Client: What is the target?

Consultant: It is a protein from the Cyanobacteriota/Melainabacteria group, annotated as containing a C-terminal domain of the chromosomal replication initiator DnaA. The sequence may cover just one domain. The site is mostly helical, with loop residues at its edges.

Client: This is the target sequence: MQYSGRWYDADPRVSLAVSCLEKASPLTQRRLARAIIKKAKAMDVNAKDHHIGFFRRWYDESRALSLAMEYFRVSPPLLQRAIAEYLIAKLVNK

And this is the starting nanobody: QVQLVESGGGLVQAGGSLRLSCAASGNIFKVSEVGWYRQTPGSQRELVATIFIARGSNAGNTNYVDSVKGRFTISGDNAKNTVYLQMSSLKPEDTAVYYCNLVTVSISSGGIYDYWGQGTQVTVSS

The predicted pose of the binder on its target:
Amino acid sequence: MQYSGRWYDADPRVSLAVSCLEKASPLTQRRLARAIIKKAKAMDVNAKDHHIGFFRRWYDESRALSLAMEYFRVSPPLLQRAIAEYLIAKLVNK
Amino acid sequence: QVQLVESGGGLVQAGGSLRLSCAASGNIFKVSEVGWYRQTPGSQRELVATIFIARGSNAGNTNYVDSVKGRFTISGDNAKNTVYLQMSSLKPEDTAVYYCNLVTVSISSGGIYDYWGQGTQVTVSS
Repeated sequence: MQYSGRWYDADPRVSLAVSCLEKASPLTQRRLARAIIKKAKAMDVNAKDHHIGFFRRWYDESRALSLAMEYFRVSPPLLQRAIAEYLIAKLVNK
Repeated sequence: QVQLVESGGGLVQAGGSLRLSCAASGNIFKVSEVGWYRQTPGSQRELVATIFIARGSNAGNTNYVDSVKGRFTISGDNAKNTVYLQMSSLKPEDTAVYYCNLVTVSISSGGIYDYWGQGTQVTVSS
């Protein structure tokens, strides 16, 4: 299987969560980035911290958000879905 | 429950165009995303395009897989509760079953639901 698009579009629920996050204010994005990292670390997910200063992805210009998205990406599918549902609740349901 | 009905598939020569439609039965949503996915036998479904729809008339942000950028356009018609995929400059590699997906947050329950259509075949002959 070749997936040349965004990694988070493989699961529609994850895709919706990321779309909501992209539309949020920078302050909200930073707060939720920290929450994503915390949730992933609590489930023993490990991700590389790479500070790549620009890039083609909408989240690459924020180091905190870029790291959070790396934790999100490498999380197992069930955890990705749980993180997605958390994000939707915070971004849509208050 | 929401039902999704895809239509507009068929046989077309390479270089041709088709427009797929995804009509949704009535719903009340806070926010939703509609995606077109495609699948060939023996492979996983792959994303083709998405459109993000938020309550309050925000125009939908769109996204495309690289292989279709510049050739395919996703759009919505709120009055008809329908999302379209306009496919142009079709290639044999675009041959697949195309599925519409809706992910949404219910206003009444706050729950998150996703729905899939039954699929529509697109066949691009060389």

Where do they meet?

Consultant: All structures and binding effects here are computed predictions, not measurements. Numbering is sequential along each chain, without an antibody scheme. The nanobody covers the target's hydrophobic Pro12, Leu16, Ile88 and Val92, with the target's charged Asp9, Arg13, Lys23 and Glu85 around them. Each candidate is built on the best design so far and compared with it.

Client: What does Ala59Gln + Ile112Phe do to the starting design?

Consultant: It is predicted to diminish binding greatly. Before the mutations, Ala59 in CDR2 makes no lasting contact, while Ile112 in CDR3 rests against the target's Arg13, Glu85 and Ile88. A rigid ring may fit poorly there, but the candidate has no reliable modelled position, so the cause is uncertain. The starting design stays.

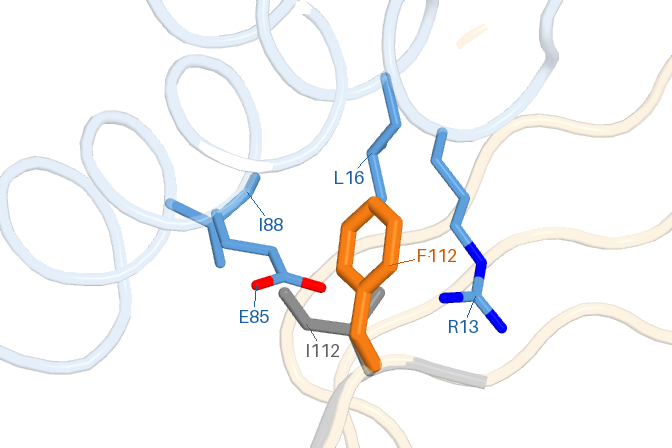
Ile112Phe near the target's Arg13, Leu16, Glu85 and Ile88, with the old side chain gray, the new one orange and target residues blue. These views use one predicted model apiece and draw its polar contacts as dashes; some don't hold up in repeat predictions, and the text doesn't count them.

Client: And Ser32Ile + Val105His?

Consultant: Predicted affinity is lower, and neither is kept. Ser32 in CDR1 grazes the target's Leu16, and Val105 in CDR3 lies against the target's Val92. Polar histidine may suit that hydrophobic neighbour poorly, or isoleucine may be too bulky. The candidate cannot be placed with confidence.

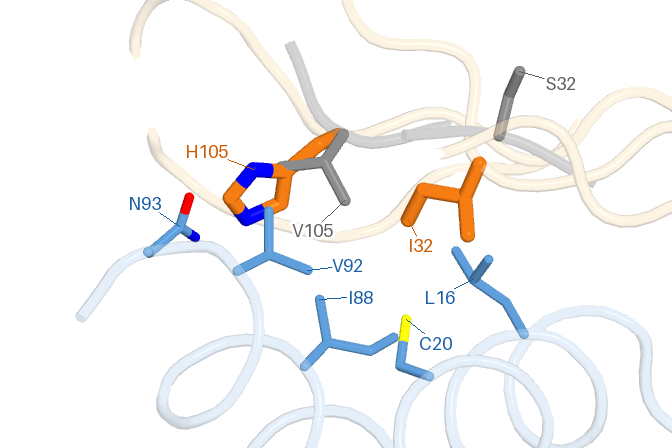
Ser32Ile + Val105His laid onto the earlier pose, near the target's Leu16, Ile88 and Val92.

Client: How about Val31Met + Gly110Lys?

Consultant: Predicted affinity is much lower, so both are dropped. Val31 in CDR1 fits against the target's Leu16 and Val92, where methionine may be too long. Gly110 in CDR3 has no stable contact, though replacing it could alter the loop. No dependable arrangement emerges to test either idea.

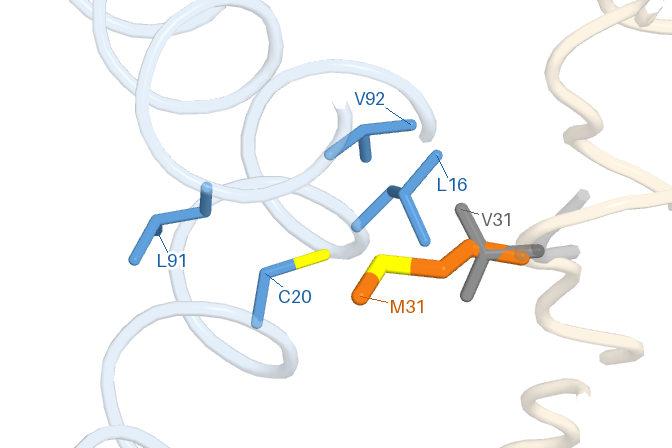
Val31Met beside the target's Leu16, Cys20, Leu91 and Val92.

Client: What happens with Phe52Asp + Asn101Ile?

Consultant: The pair is predicted to diminish binding sharply and is discarded. Phe52 in CDR2 covers the target's Leu16, Ser19, Cys20 and Lys23, and Asn101 in CDR3 meets the target's Pro12. Trading a broad ring for a small charged group plausibly sacrifices hydrophobic contact, although the new binding mode is unresolved.

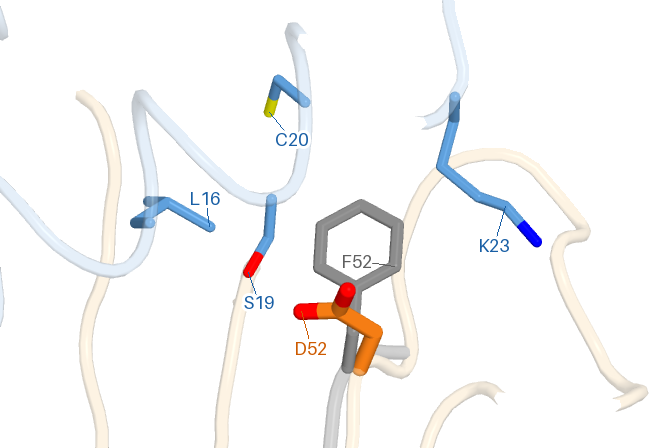
Phe52Asp laid onto the earlier pose, by the target's Leu16, Ser19, Cys20 and Lys23.

Client: And Ser32Ala + Asp114Glu?

Consultant: These are predicted to boost binding, giving a new best design so far. Asp114 in CDR3 only brushes the target's Arg13. Glu114 forms a salt bridge with it and touches the target's Pro12, despite approaching the target's like-charged Asp11. The extra methylene probably supplies the reach. Ala32 grazes the target's Leu16 as serine does, but may still contribute. Elsewhere, the binder's Val105 gains contact with the target's Ile88, while the binder's Asn63 and Ile112 lose hydrogen bonds.

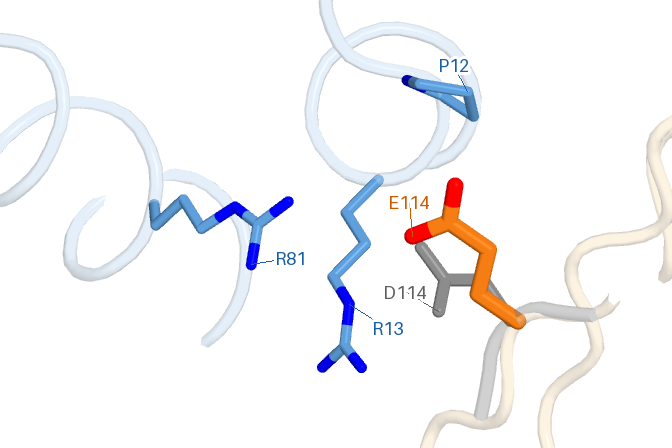
Asp114Glu with the target's Pro12, Arg13 and Arg81.

Client: With those in place, what about Asn101Ser + Ile112Leu?

Consultant: Predicted affinity is lower, so neither carries forward. The shorter Ser101 hardly reaches the target's Pro12. Leu112 retains the target's Arg13 and Ile88 but loses Glu85. The binder's Val105 and Glu114 also give up packing contacts. A looser CDR3 fit seems to outweigh a new hydrogen bond from the binder's Glu33.

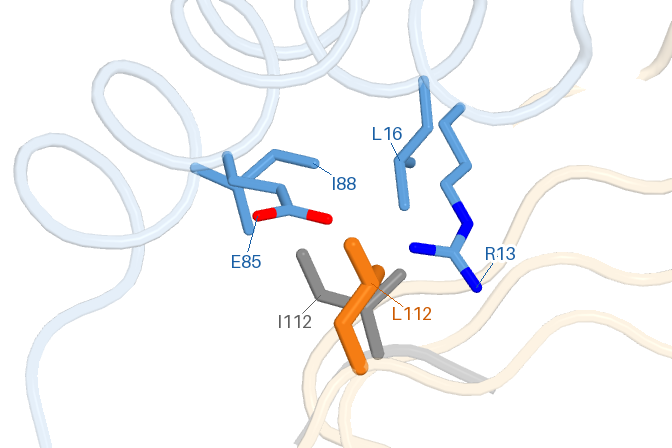
Ile112Leu among the target's Arg13, Leu16, Glu85 and Ile88.

Client: Lys30His + Ile112Gln?

Consultant: That combination is predicted to diminish binding severely and is set aside. Lys30 in CDR1 lies along the target's Val92 and hydrogen-bonds to its Asn93, which histidine may be too short to do. Gln112 would bring a polar amide toward the target's Ile88. Both explanations are tentative, since the modelled complex is unreliable.

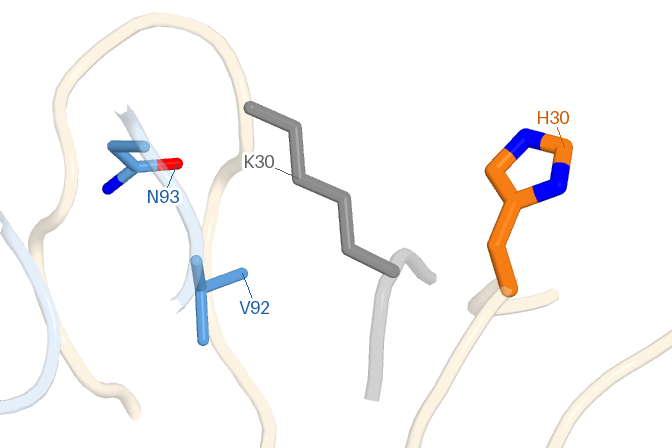
Lys30His laid onto the earlier pose, near the target's Val92 and Asn93.

Client: How does Ala54Gln + Gly110Thr fare?

Consultant: Predicted affinity is higher, and this becomes the best design so far. Thr110 keeps the backbone hydrogen bond that glycine now makes to the target's Asn93 and adds packing against that residue. Gln54 in CDR2 just reaches the target's Lys23, where alanine has no regular partner. Either addition could help, even though the binder's Glu33 slips off the target's Leu16.

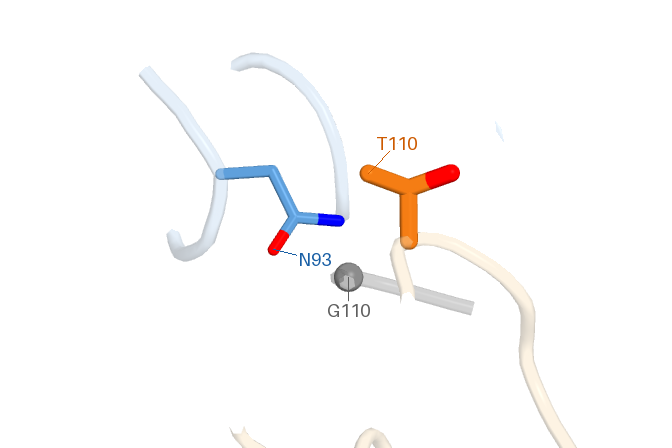
Gly110Thr next to the target's Asn93.

Client: What about Thr50Leu + Phe52Ser?

Consultant: Predicted affinity is far lower, and both are rejected. Thr50 in CDR2 has only glancing contact with the target's Arg6, whereas serine would leave much of the surface under Phe52 uncovered. That makes the missing ring the likelier cause, but no trustworthy placement supports the inference.

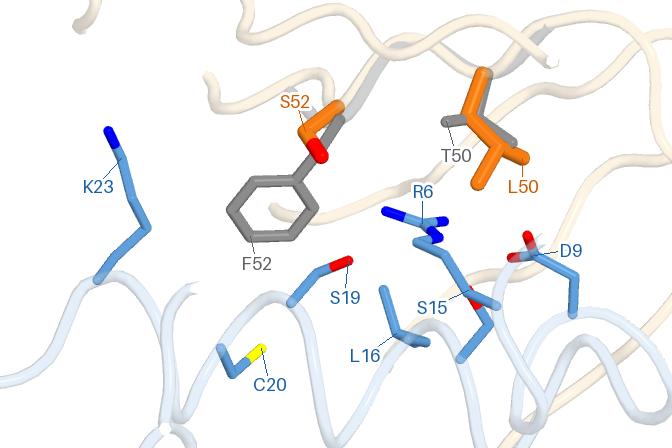
Thr50Leu + Phe52Ser laid onto the earlier pose, near the target's Arg6, Leu16, Ser19, Cys20 and Lys23.

Client: And Val103Leu + Glu114Asp?

Consultant: Though conservative, they are predicted to diminish binding greatly and are not kept. Val103 in CDR3 nestles among the target's Pro12, Arg13 and Leu16, where leucine may crowd it. Asp114 restores the shorter acid, probably sacrificing the salt bridge to the target's Arg13. The candidate's own contacts are undetermined.

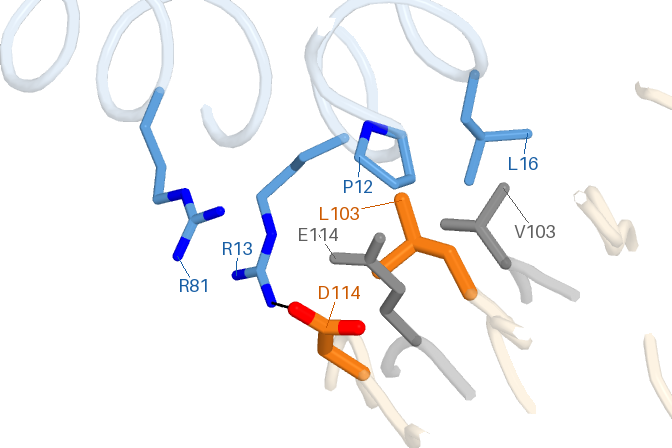
Val103Leu + Glu114Asp by the target's Pro12, Arg13, Leu16 and Arg81.

Client: Phe52Ile + Ser109Gly?

Consultant: Predicted affinity is again much lower, so the best design so far stands. Isoleucine is hydrophobic, but may not match the ring's flat coverage from the target's Leu16 to Lys23. Ser109 in CDR3 skims the target's Asn93, and glycine could loosen the loop. The complex is too uncertain to apportion the effect.

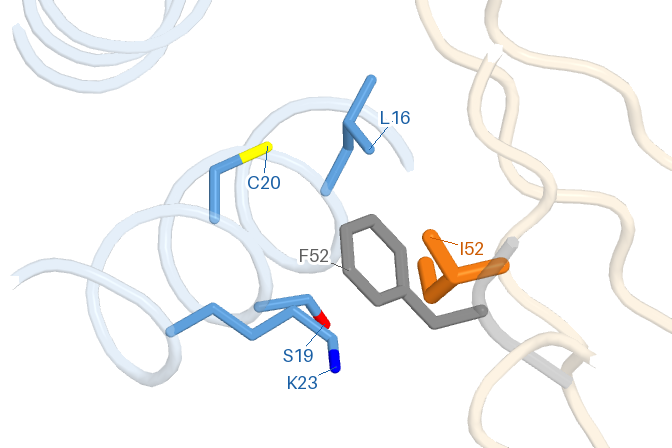
Phe52Ile facing the target's Leu16, Ser19, Cys20 and Lys23.

Client: What of Asn101Phe + Thr110Tyr?

Consultant: They are predicted to diminish binding heavily, and both are dropped. Large rings replace compact residues that touch the target's Pro12 and Asn93, respectively. Crowding is plausible, but the candidate finds no convincing position on the target.

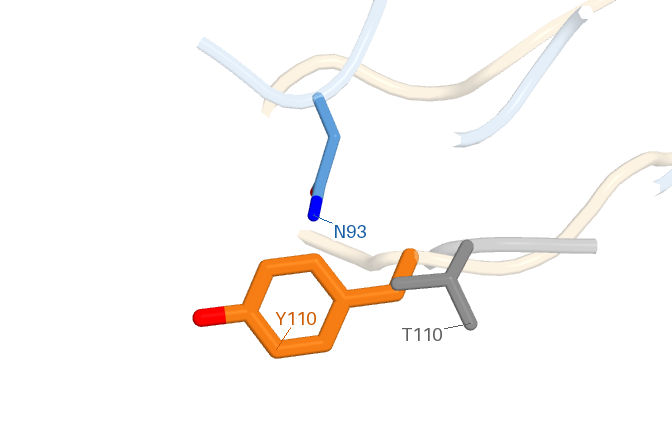
Thr110Tyr beside the target's Asn93.

Client: And Glu33Arg + Ser108Gly?

Consultant: This pair is predicted to boost binding and becomes the best design so far. Glu33 in CDR1 hydrogen-bonds to the target's Ser15 and Ser19, and in the starting design sits near the target's like-charged Asp9. Arg33 forms a salt bridge with Asp9, still bonds to Ser15, and lies along Pro12, Ser15 and Leu16. The binder's Tyr37 loses its hydrogen bond to the target's Asp9 backbone, while the binder's Glu114 moves clear of the target's Asp11. Position 108 in CDR3 has no lasting contact either way, so the charge reversal probably matters more, though it is not isolated.

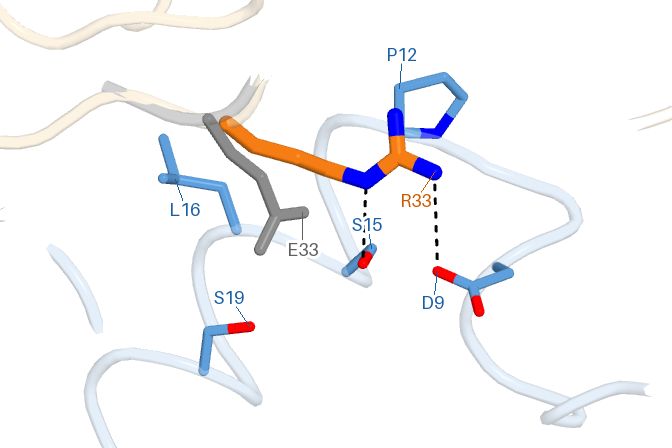
Glu33Arg with the target's Asp9, Pro12, Ser15, Leu16 and Ser19.

Client: From there, Arg33Ile + Ile112Phe?

Consultant: Predicted affinity is lower, and neither is retained. Ile33 still touches the target's Ser15 and Leu16 but cannot make the salt bridge or hydrogen bond. Phe112 spreads onto the target's Leu16, Arg81 and Ala84, yet loses the backbone hydrogen bond to its Arg13, which Ile112 has by now regained. The binder's Asn101 and Val103 lose packing too. Wider contact and new hydrogen bonds from the binder's Asn61 and Asn63 apparently do not compensate.

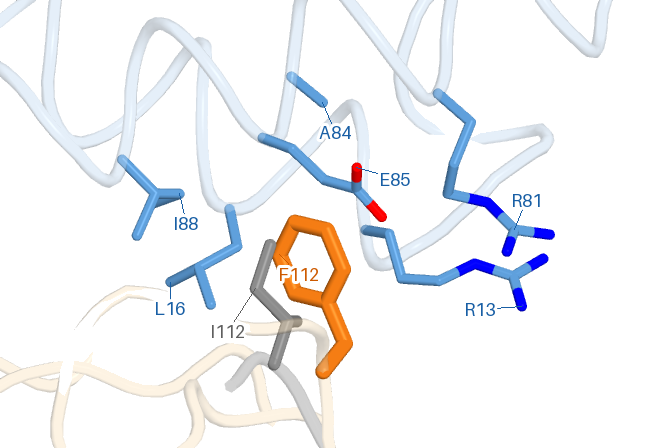
Ile112Phe among the target's Arg13, Leu16, Arg81, Ala84, Glu85 and Ile88.

Client: How about Thr50Trp + Val103Trp?

Consultant: These are predicted to diminish binding sharply and are discarded. Trp50 presses against the target's Asp9, which threonine only skims. Trp103 keeps the target's Pro12 and Arg13 but loses Leu16. The binder's Arg33 loses its salt bridge, and the binder's Lys30 its hydrogen bond to the target's Asn93. The bulky rings seem to displace useful interactions.

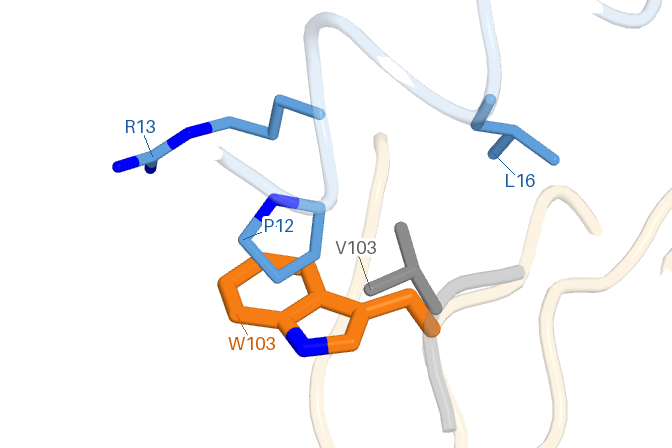
Val103Trp by the target's Pro12, Arg13 and Leu16.

Client: And Gln54Leu + Ile112Leu?

Consultant: Predicted affinity is lower, so both are left out. Leu54 gives up the light contact with the target's Lys23. Leu112 holds only the target's Ile88, losing Glu85 and Arg13, backbone hydrogen bond included. The binder's Val105 leaves the target's Ile88, as in the earlier Leu112 candidate, suggesting that isoleucine's branching helps seat the loop.

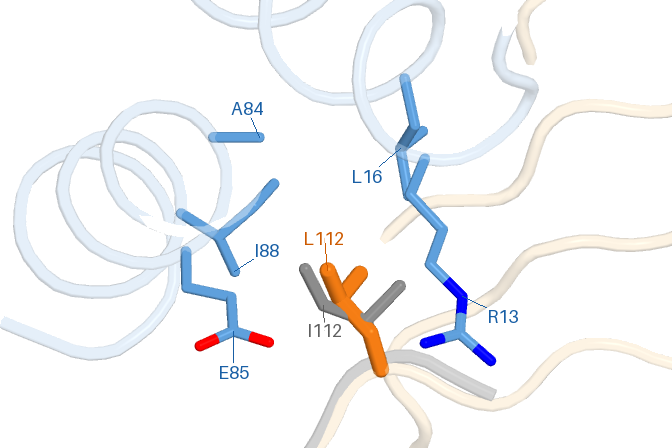
Ile112Leu near the target's Arg13, Leu16, Ala84, Glu85 and Ile88.

Client: Which design is best overall?

Consultant: It is the one carrying Ser32Ala + Glu33Arg + Ala54Gln + Ser108Gly + Gly110Thr + Asp114Glu. Its predicted affinity is much higher than the starting design's, and its interface is modelled with confidence.

Its sequence is: QVQLVESGGGLVQAGGSLRLSCAASGNIFKVARVGWYRQTPGSQRELVATIFIQRGSNAGNTNYVDSVKGRFTISGDNAKNTVYLQMSSLKPEDTAVYYCNLVTVSIGSTGIYEYWGQGTQVTVSS

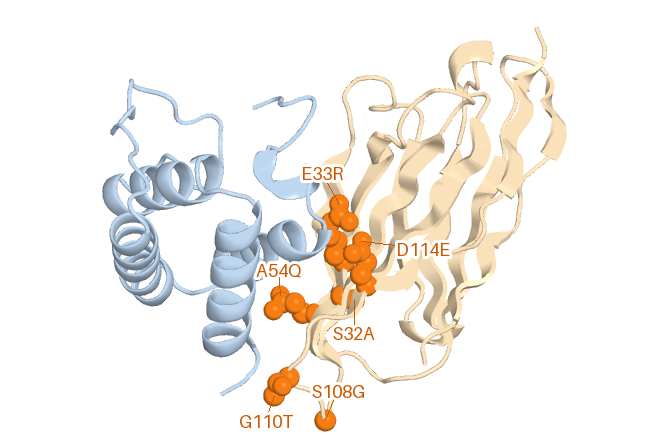
The whole final complex, with the target pale blue, the binder pale orange and side chains that differ from the start as orange spheres.

Client: So what does this target want from a binder?

Consultant: The predictions favor a closely fitted hydrophobic core flanked by complementary charges, though paired mutations make each position's role an inference. On the binder, that means compact valines at 31, 103 and 105 over the target's Pro12, Leu16, Ile88 and Val92, the Phe52 ring across its Leu16, Ser19 and Cys20, and Ile112 against its Arg13, Glu85 and Ile88.

Around that core, they favor long charged side chains, with Arg33 reaching the target's Asp9 and Glu114 its Arg13. The binder's Lys30 and the backbone of its Thr110 hydrogen-bond to the target's Asn93, and the binder's Asn101 rests on the target's Pro12. The changes to avoid are removing the ring at binder position 52, enlarging 103, putting bulky aromatics at 50, 101 or 110, giving up either salt bridge, and replacing Ile112, even with leucine.